Mutating a nanobody against a DUF6894 domain-containing protein

The target is a DUF6894 domain-containing protein from Erythrobacteraceae.

Target sequence: MPDFRFFLERGNMRSREVSFDLPDLSVVGHVAKQFARQHAAREIGTGHLNLAQEVTVLDCTDAVVARYPLADFLCVE

Starting nanobody, numbered sequentially rather than by an antibody scheme: EVQLLESGGGLVQPGGSLRLSCAASGFTSNVIIESWVRQAPGKGPEWVSGIDADDGSTYYARSVKGRFTISRDNSKNTLYLQMNSLRAEDTAVYYCAREGLEPDDDGDLSARRYRGQGTLVTVSS

All the structures and binding effects described here are computed, and none has been measured.

Q: What is your best estimate of how D108E with L109F, both in the binder's CDR3 loop, affects binding?

A: The pair strengthens it, by this estimate. E108 keeps the aspartate's contacts with target S15 and R16. F109 lies against target Q38 and H39 as the leucine does, but also reaches R42 and forms a backbone hydrogen bond to R16. Binder D104 gains a backbone bond to target R42. The larger ring may fill this site better, though neither mutation is tested alone. Both enter the baseline, the best design so far.

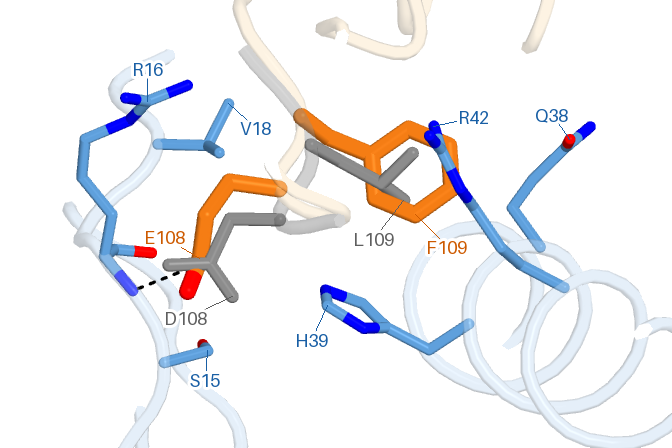
L109F and D108E beside target S15, R16, Q38, H39 and R42, with old side chains gray, new ones orange and target residues blue. The close-ups each come from a single predicted structure, whose polar contacts are dashed; the text goes by what most predictions agree on, which may be fewer bonds.

Q: Is the interaction likely to be reinforced by S57L with Y59Q in CDR2?

A: No, likely left as is. L57 rests on target H30, which the serine only grazes. Q59 gives up the tyrosine's packing and hydrogen bond with H30, instead bonding to target S26 and touching V27. Gains and losses may cancel, and the baseline stays.

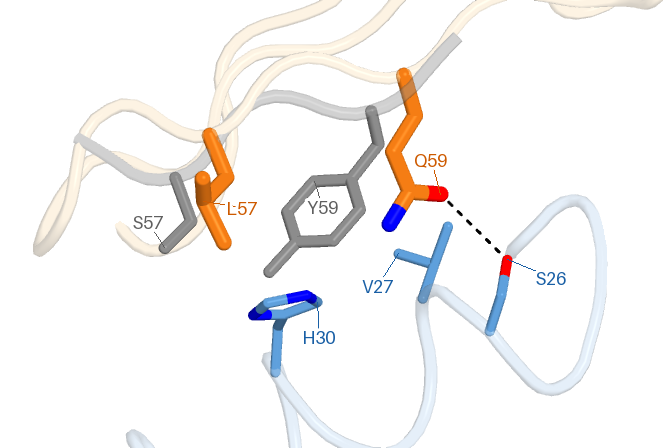
Y59Q and S57L near target S26, V27 and H30.

Q: Would E99Q in CDR3 be a step backward for this binder?

A: No, a predicted step forward. Both side chains touch target F20, but glutamine also contacts D21 and hydrogen-bonds to its backbone. The amide probably helps by replacing a negative charge near that aspartate with a hydrogen bond donor. Q99 joins the baseline, even though binder D54 loses a salt bridge to target R37 and binder A111 leaves F20.

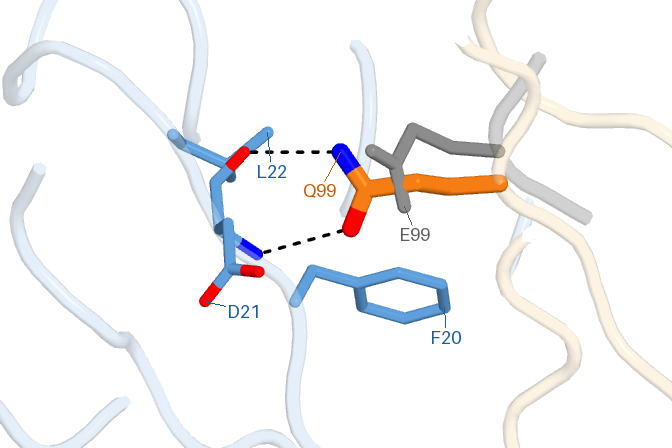
E99Q beside target F20, D21 and L22.

Q: Would you estimate that D104E in CDR3 strengthens, weakens or preserves binding?

A: Preserves it, by this estimate. The longer acid keeps its backbone hydrogen bond to target R42 but loses the salt bridge to R16, suggesting that this bridge is dispensable. Binder S110 also releases R16, while binder E108 gains a backbone bond to R42. The mutation is not kept.

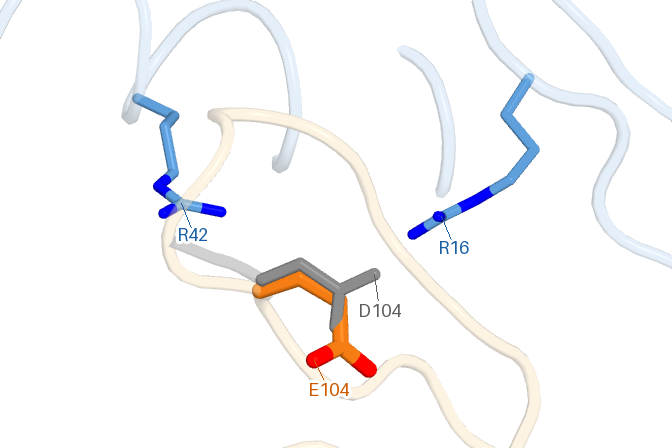
D104E with target R16 and R42.

Q: Are E108Q and R113N, both in CDR3, likely to reinforce the interaction?

A: No, they are predicted to undermine it. Q108 retains the contacts with target S15 and R16. The short, neutral N113, however, loses arginine's salt bridges to target D3 and D21 and its bond to the S19 backbone, and binder Q99 stops packing against D21. This points toward position 113 without isolating it. The baseline stands.

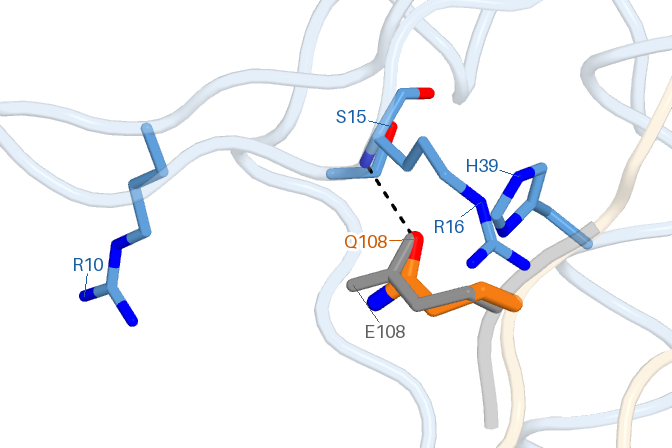
E108Q among target R10, S15, R16 and H39.

Q: Would N30H in CDR1 with S110M in CDR3 set the binder back?

A: No, the prediction is more like standing still. The new histidine keeps the asparagine's contact with target Q38 and adds a hydrogen bond to it. Methionine lacks serine's hydroxyl and loses the bond to target R16, and binder F109 loses its own bond to R16. The trade appears even, and neither is adopted.

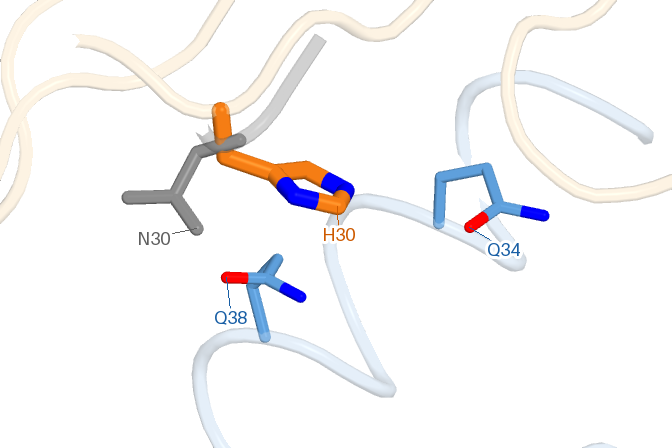
N30H beside target Q34 and Q38.

Q: How do you expect I33S in CDR1 with Q99V in CDR3 to affect binding?

A: They weaken it greatly, by this estimate. I33 only brushes target V27, and serine makes no lasting contact. V99 still touches target F20 but loses the packing and hydrogen bond at D21, while binder R113 loses its bridge to target D3. The missing amide is a plausible cause, although removing I33 could also unsettle the nanobody itself. Both are discarded.

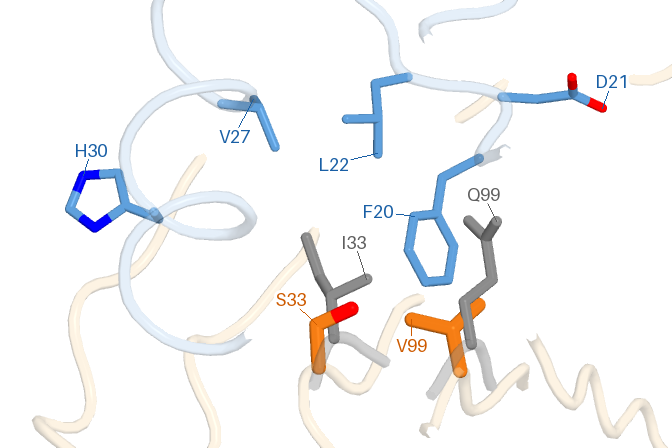
Q99V and I33S with target F20, D21, L22, V27 and H30.

Q: Is the interaction likely to be reinforced by S57D in CDR2?

A: No, it is predicted to stay as it is. Neither serine nor aspartate holds a consistent contact with the target, which fits the lack of effect. The baseline keeps S57.

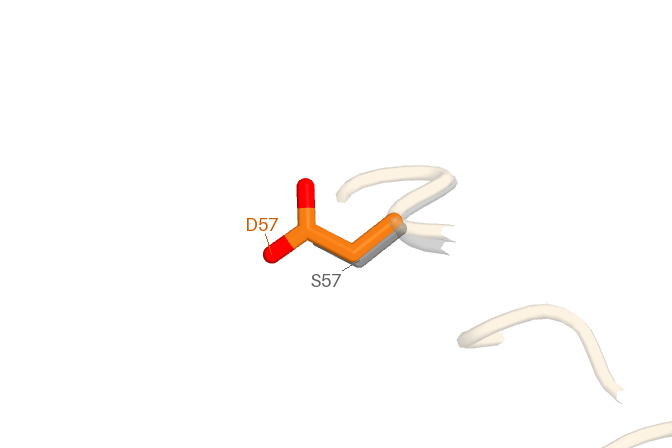
S57D, with no target residue close enough to draw.

Q: Would Q99E with E108S, both in CDR3, be a step backward?

A: Yes, predicted binding worsens sharply. E99 returns an acid to the neighborhood of target D21 and loses glutamine's contacts there, and binder R113 again parts from target D3. The small S108 gains a backbone bond to target R42 but gives up S15 and the bond to the R16 backbone. Either mutation may contribute, though the result agrees with E99Q alone. Neither is kept.

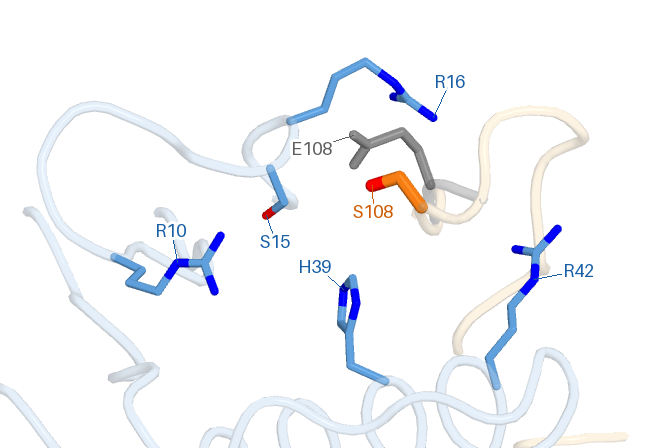
E108S near target S15, R16, H39 and R42.

Q: What is your estimate for D52N in CDR2 with R113K in CDR3?

A: They strengthen binding, by this estimate. N52 stays against target H30, here without the aspartate's hydrogen bond. K113 loses the bridge to target D3, keeps the D21 bridge and the bond to the S19 backbone, and adds a bond to the S19 side chain. Elsewhere, binder D54 pairs with target K33, and binder E108 bonds through its backbone to target R42. Lysine may fit this strand better while retaining the charge, but the credit cannot be divided. Both join the baseline.

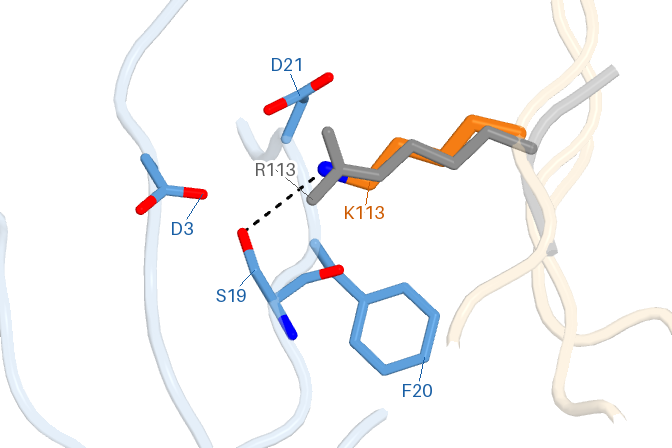
R113K beside target D3, S19, F20 and D21.

Q: Is G100V with L101Y, in CDR3, likely to reinforce the interaction?

A: No, it is predicted to undermine it. Position 100 hardly reaches target F20 as either residue. Y101 keeps leucine's contacts with target V18, F20, F35 and Q38 and adds a hydrogen bond to H39. Other contacts rearrange, with binder D54 and D104 losing bonds to target Q34 and R42, respectively. Extra bulk at this largely hydrophobic patch, or the loss of glycine's flexibility, may shift the fit. The baseline is unchanged.

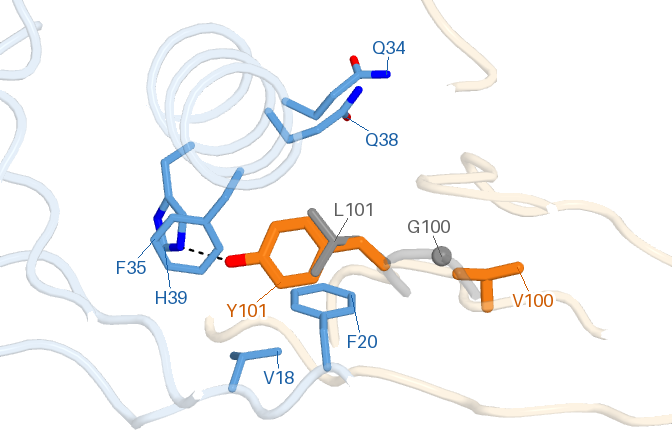
L101Y and G100V among target V18, F20, F35, Q38 and H39.

Q: Would L101G with P103R, in CDR3, be a step backward?

A: Yes, modelled binding worsens. With no side chain, G101 abandons target V18, F20 and F35 and scarcely meets Q38. R103 makes fuller contact with target R42 than proline does, but brings like charges together. Binder F109 picks up V18 and F35, apparently without making up the loss. The mutant is set aside.

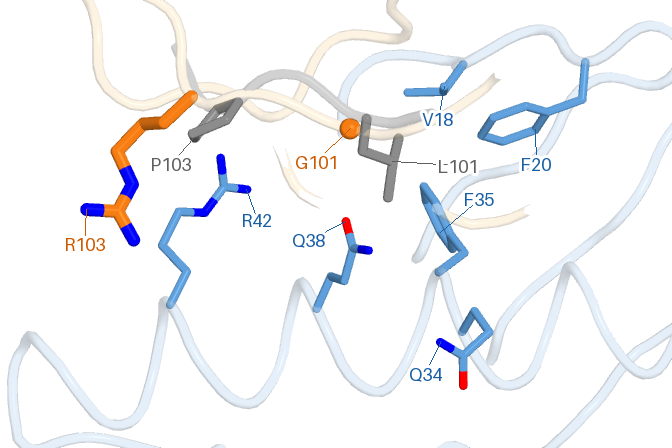
L101G and P103R with target V18, F20, F35, Q38 and R42.

Q: Do E108Y and K113H, both in CDR3, strengthen, weaken or preserve binding?

A: They preserve it, by this estimate. Y108 holds target S15 and R42 but lets go of R16. H113 keeps the bond to the target S19 backbone and exchanges the D21 salt bridge for packing against F20. The contacts do not clearly explain why these losses are tolerated. The baseline retains E108 and K113.

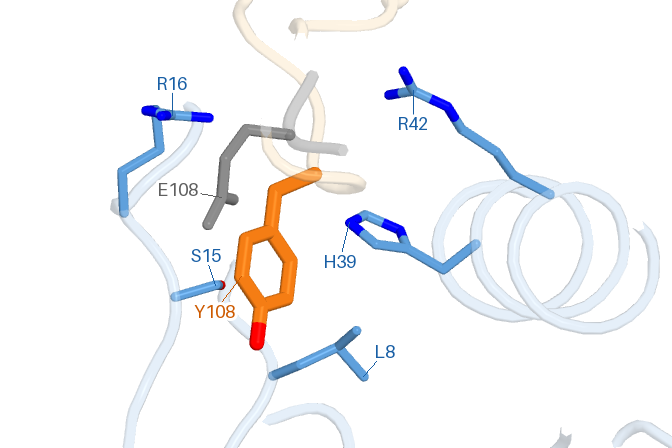
E108Y near target S15, R16, H39 and R42.

Q: Is the interaction likely to be reinforced by I32N in CDR1 with D106N in CDR3?

A: No, it is expected to suffer. N32 still meets target F20 and Q34, adding a backbone bond to Q34, but loses V31. Binder N30 also comes away from target Q38. Position 106 has only glancing contacts before and after, so a polar residue on a hydrophobic surface at 32 is the likelier cause. Neither mutation is retained.

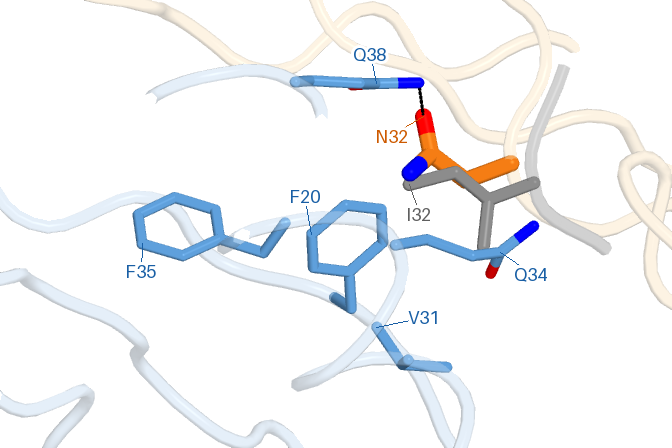
I32N among target F20, V31, Q34, F35 and Q38.

Q: Would N30Y with I32L, both in CDR1, set the binder back?

A: No, in the prediction it stands still. Y30 leans on target Q38 without the asparagine's hydrogen bond. L32 keeps target F20 and Q34, loses V31 and gains a backbone bond to target H30. Since leucine and asparagine both lose V31, hydrophobic character may matter more than that particular contact. The baseline stays.

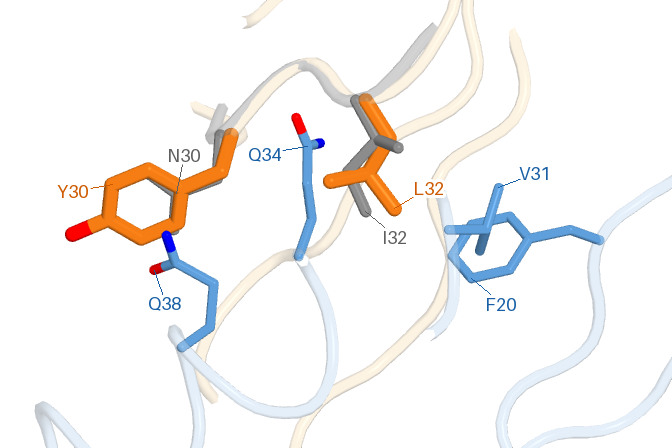
I32L and N30Y beside target F20, V31, Q34 and Q38.

Q: What is your best estimate for S57D in CDR2 with D104Q in CDR3?

A: They strengthen binding, by this estimate. Position 57 remains clear of the target. Q104 keeps the backbone bond to target R42 and drops the R16 salt bridge. Binder I32 gains a backbone bond to target H30, while binder N30, E108 and F109 lose hydrogen bonds. S57D made little difference on an earlier baseline, which hints at D104Q as the cause, but the contacts do not explain the gain. Both enter the baseline.

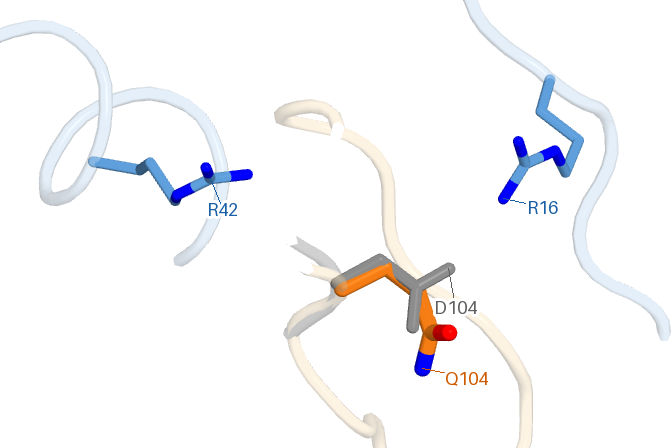
D104Q with target R16 and R42.

Q: Are L101Y and F109W, both in CDR3, likely to reinforce the interaction?

A: No, they are predicted to undermine it severely. Y101 loses target V18 and bonds to the backbone of Q34 and F35. W109 keeps phenylalanine's contacts with target Q38, H39 and R42 and adds a hydrogen bond to H39. Enlarging both side chains beside the same helix may cause crowding that the new bonds cannot repay. Both are discarded.

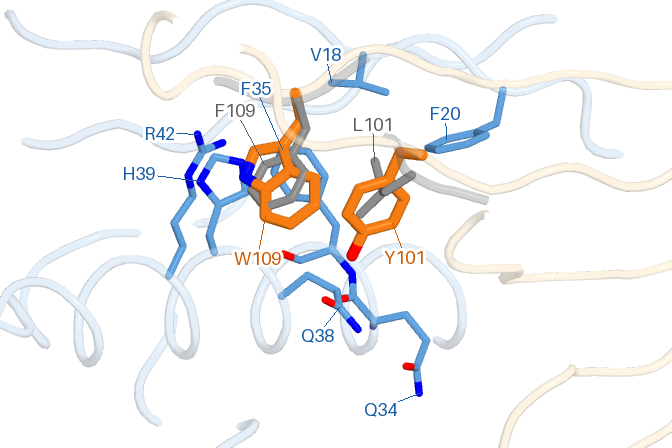
L101Y and F109W among target V18, F20, Q34, F35, Q38, H39 and R42.

Q: Would N52D in CDR2 with Q104E in CDR3 be a step backward?

A: Yes, predicted binding worsens. In this baseline N52 both touches and hydrogen-bonds to target H30, whereas aspartate only skims it, and binder D54 loses its bridge to target K33. E104 keeps the backbone bond to target R42. Both mutations restore acids that earlier improvements removed, so amides may suit these sites, though their effects are not separated. The baseline holds.

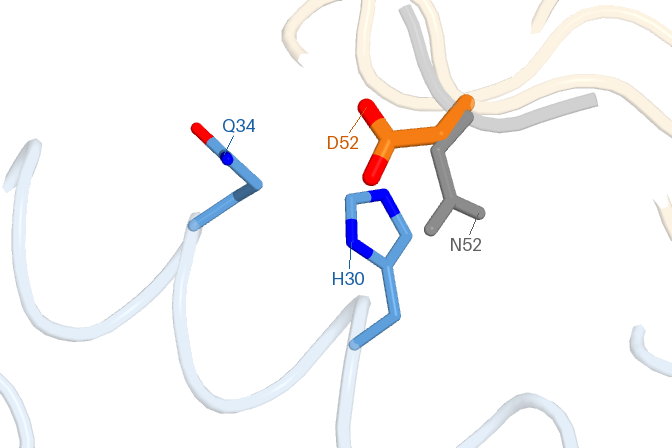
N52D beside target H30 and Q34.

The best design overall carries D52N, S57D, E99Q, D104Q, D108E, L109F and R113K. It is predicted to bind far better than the starting nanobody, and its interface is modelled with confidence.

Final sequence: EVQLLESGGGLVQPGGSLRLSCAASGFTSNVIIESWVRQAPGKGPEWVSGINADDGDTYYARSVKGRFTISRDNSKNTLYLQMNSLRAEDTAVYYCARQGLEPQDDGEFSARKYRGQGTLVTVSS

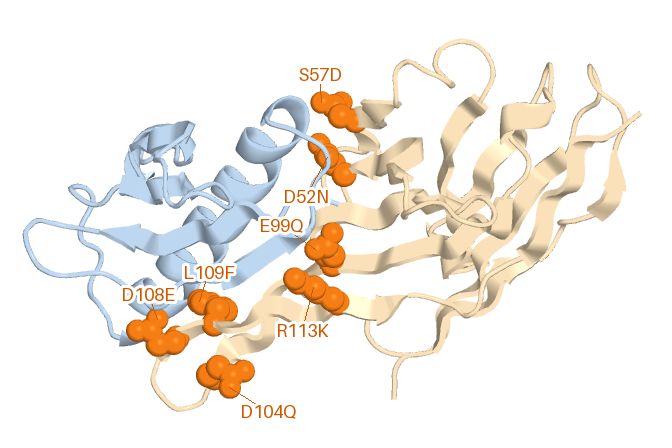
The final complex, with the target pale blue, the binder pale orange and side chains that differ from the start as orange spheres.

The predictions favor a binder whose CDR3 spans the target's strand and helix. The clearest preference is glutamine at binder position 99, bonding to the backbone of target D21. Leucine at 101 suits the patch formed by target V18, F20 and F35, with phenylalanine at 109 against target Q38, H39 and R42. Position 113 appears to need a side chain that reaches the target S19 backbone, as lysine, arginine and histidine do.

Around that core, the predictions favor a hydrophobic residue at binder position 32 and neutral amides at 52 and 104, while binder D54 and D55 pair with target K33. Binder positions 30 and 57 look tolerant. They disfavor an acid or valine at 99, glycine or tyrosine at 101, especially tyrosine alongside tryptophan at 109, and asparagine at 32 or 113. Most of these preferences are inferred from paired mutations, and an added hydrogen bond or salt bridge is by itself a poor guide to predicted binding.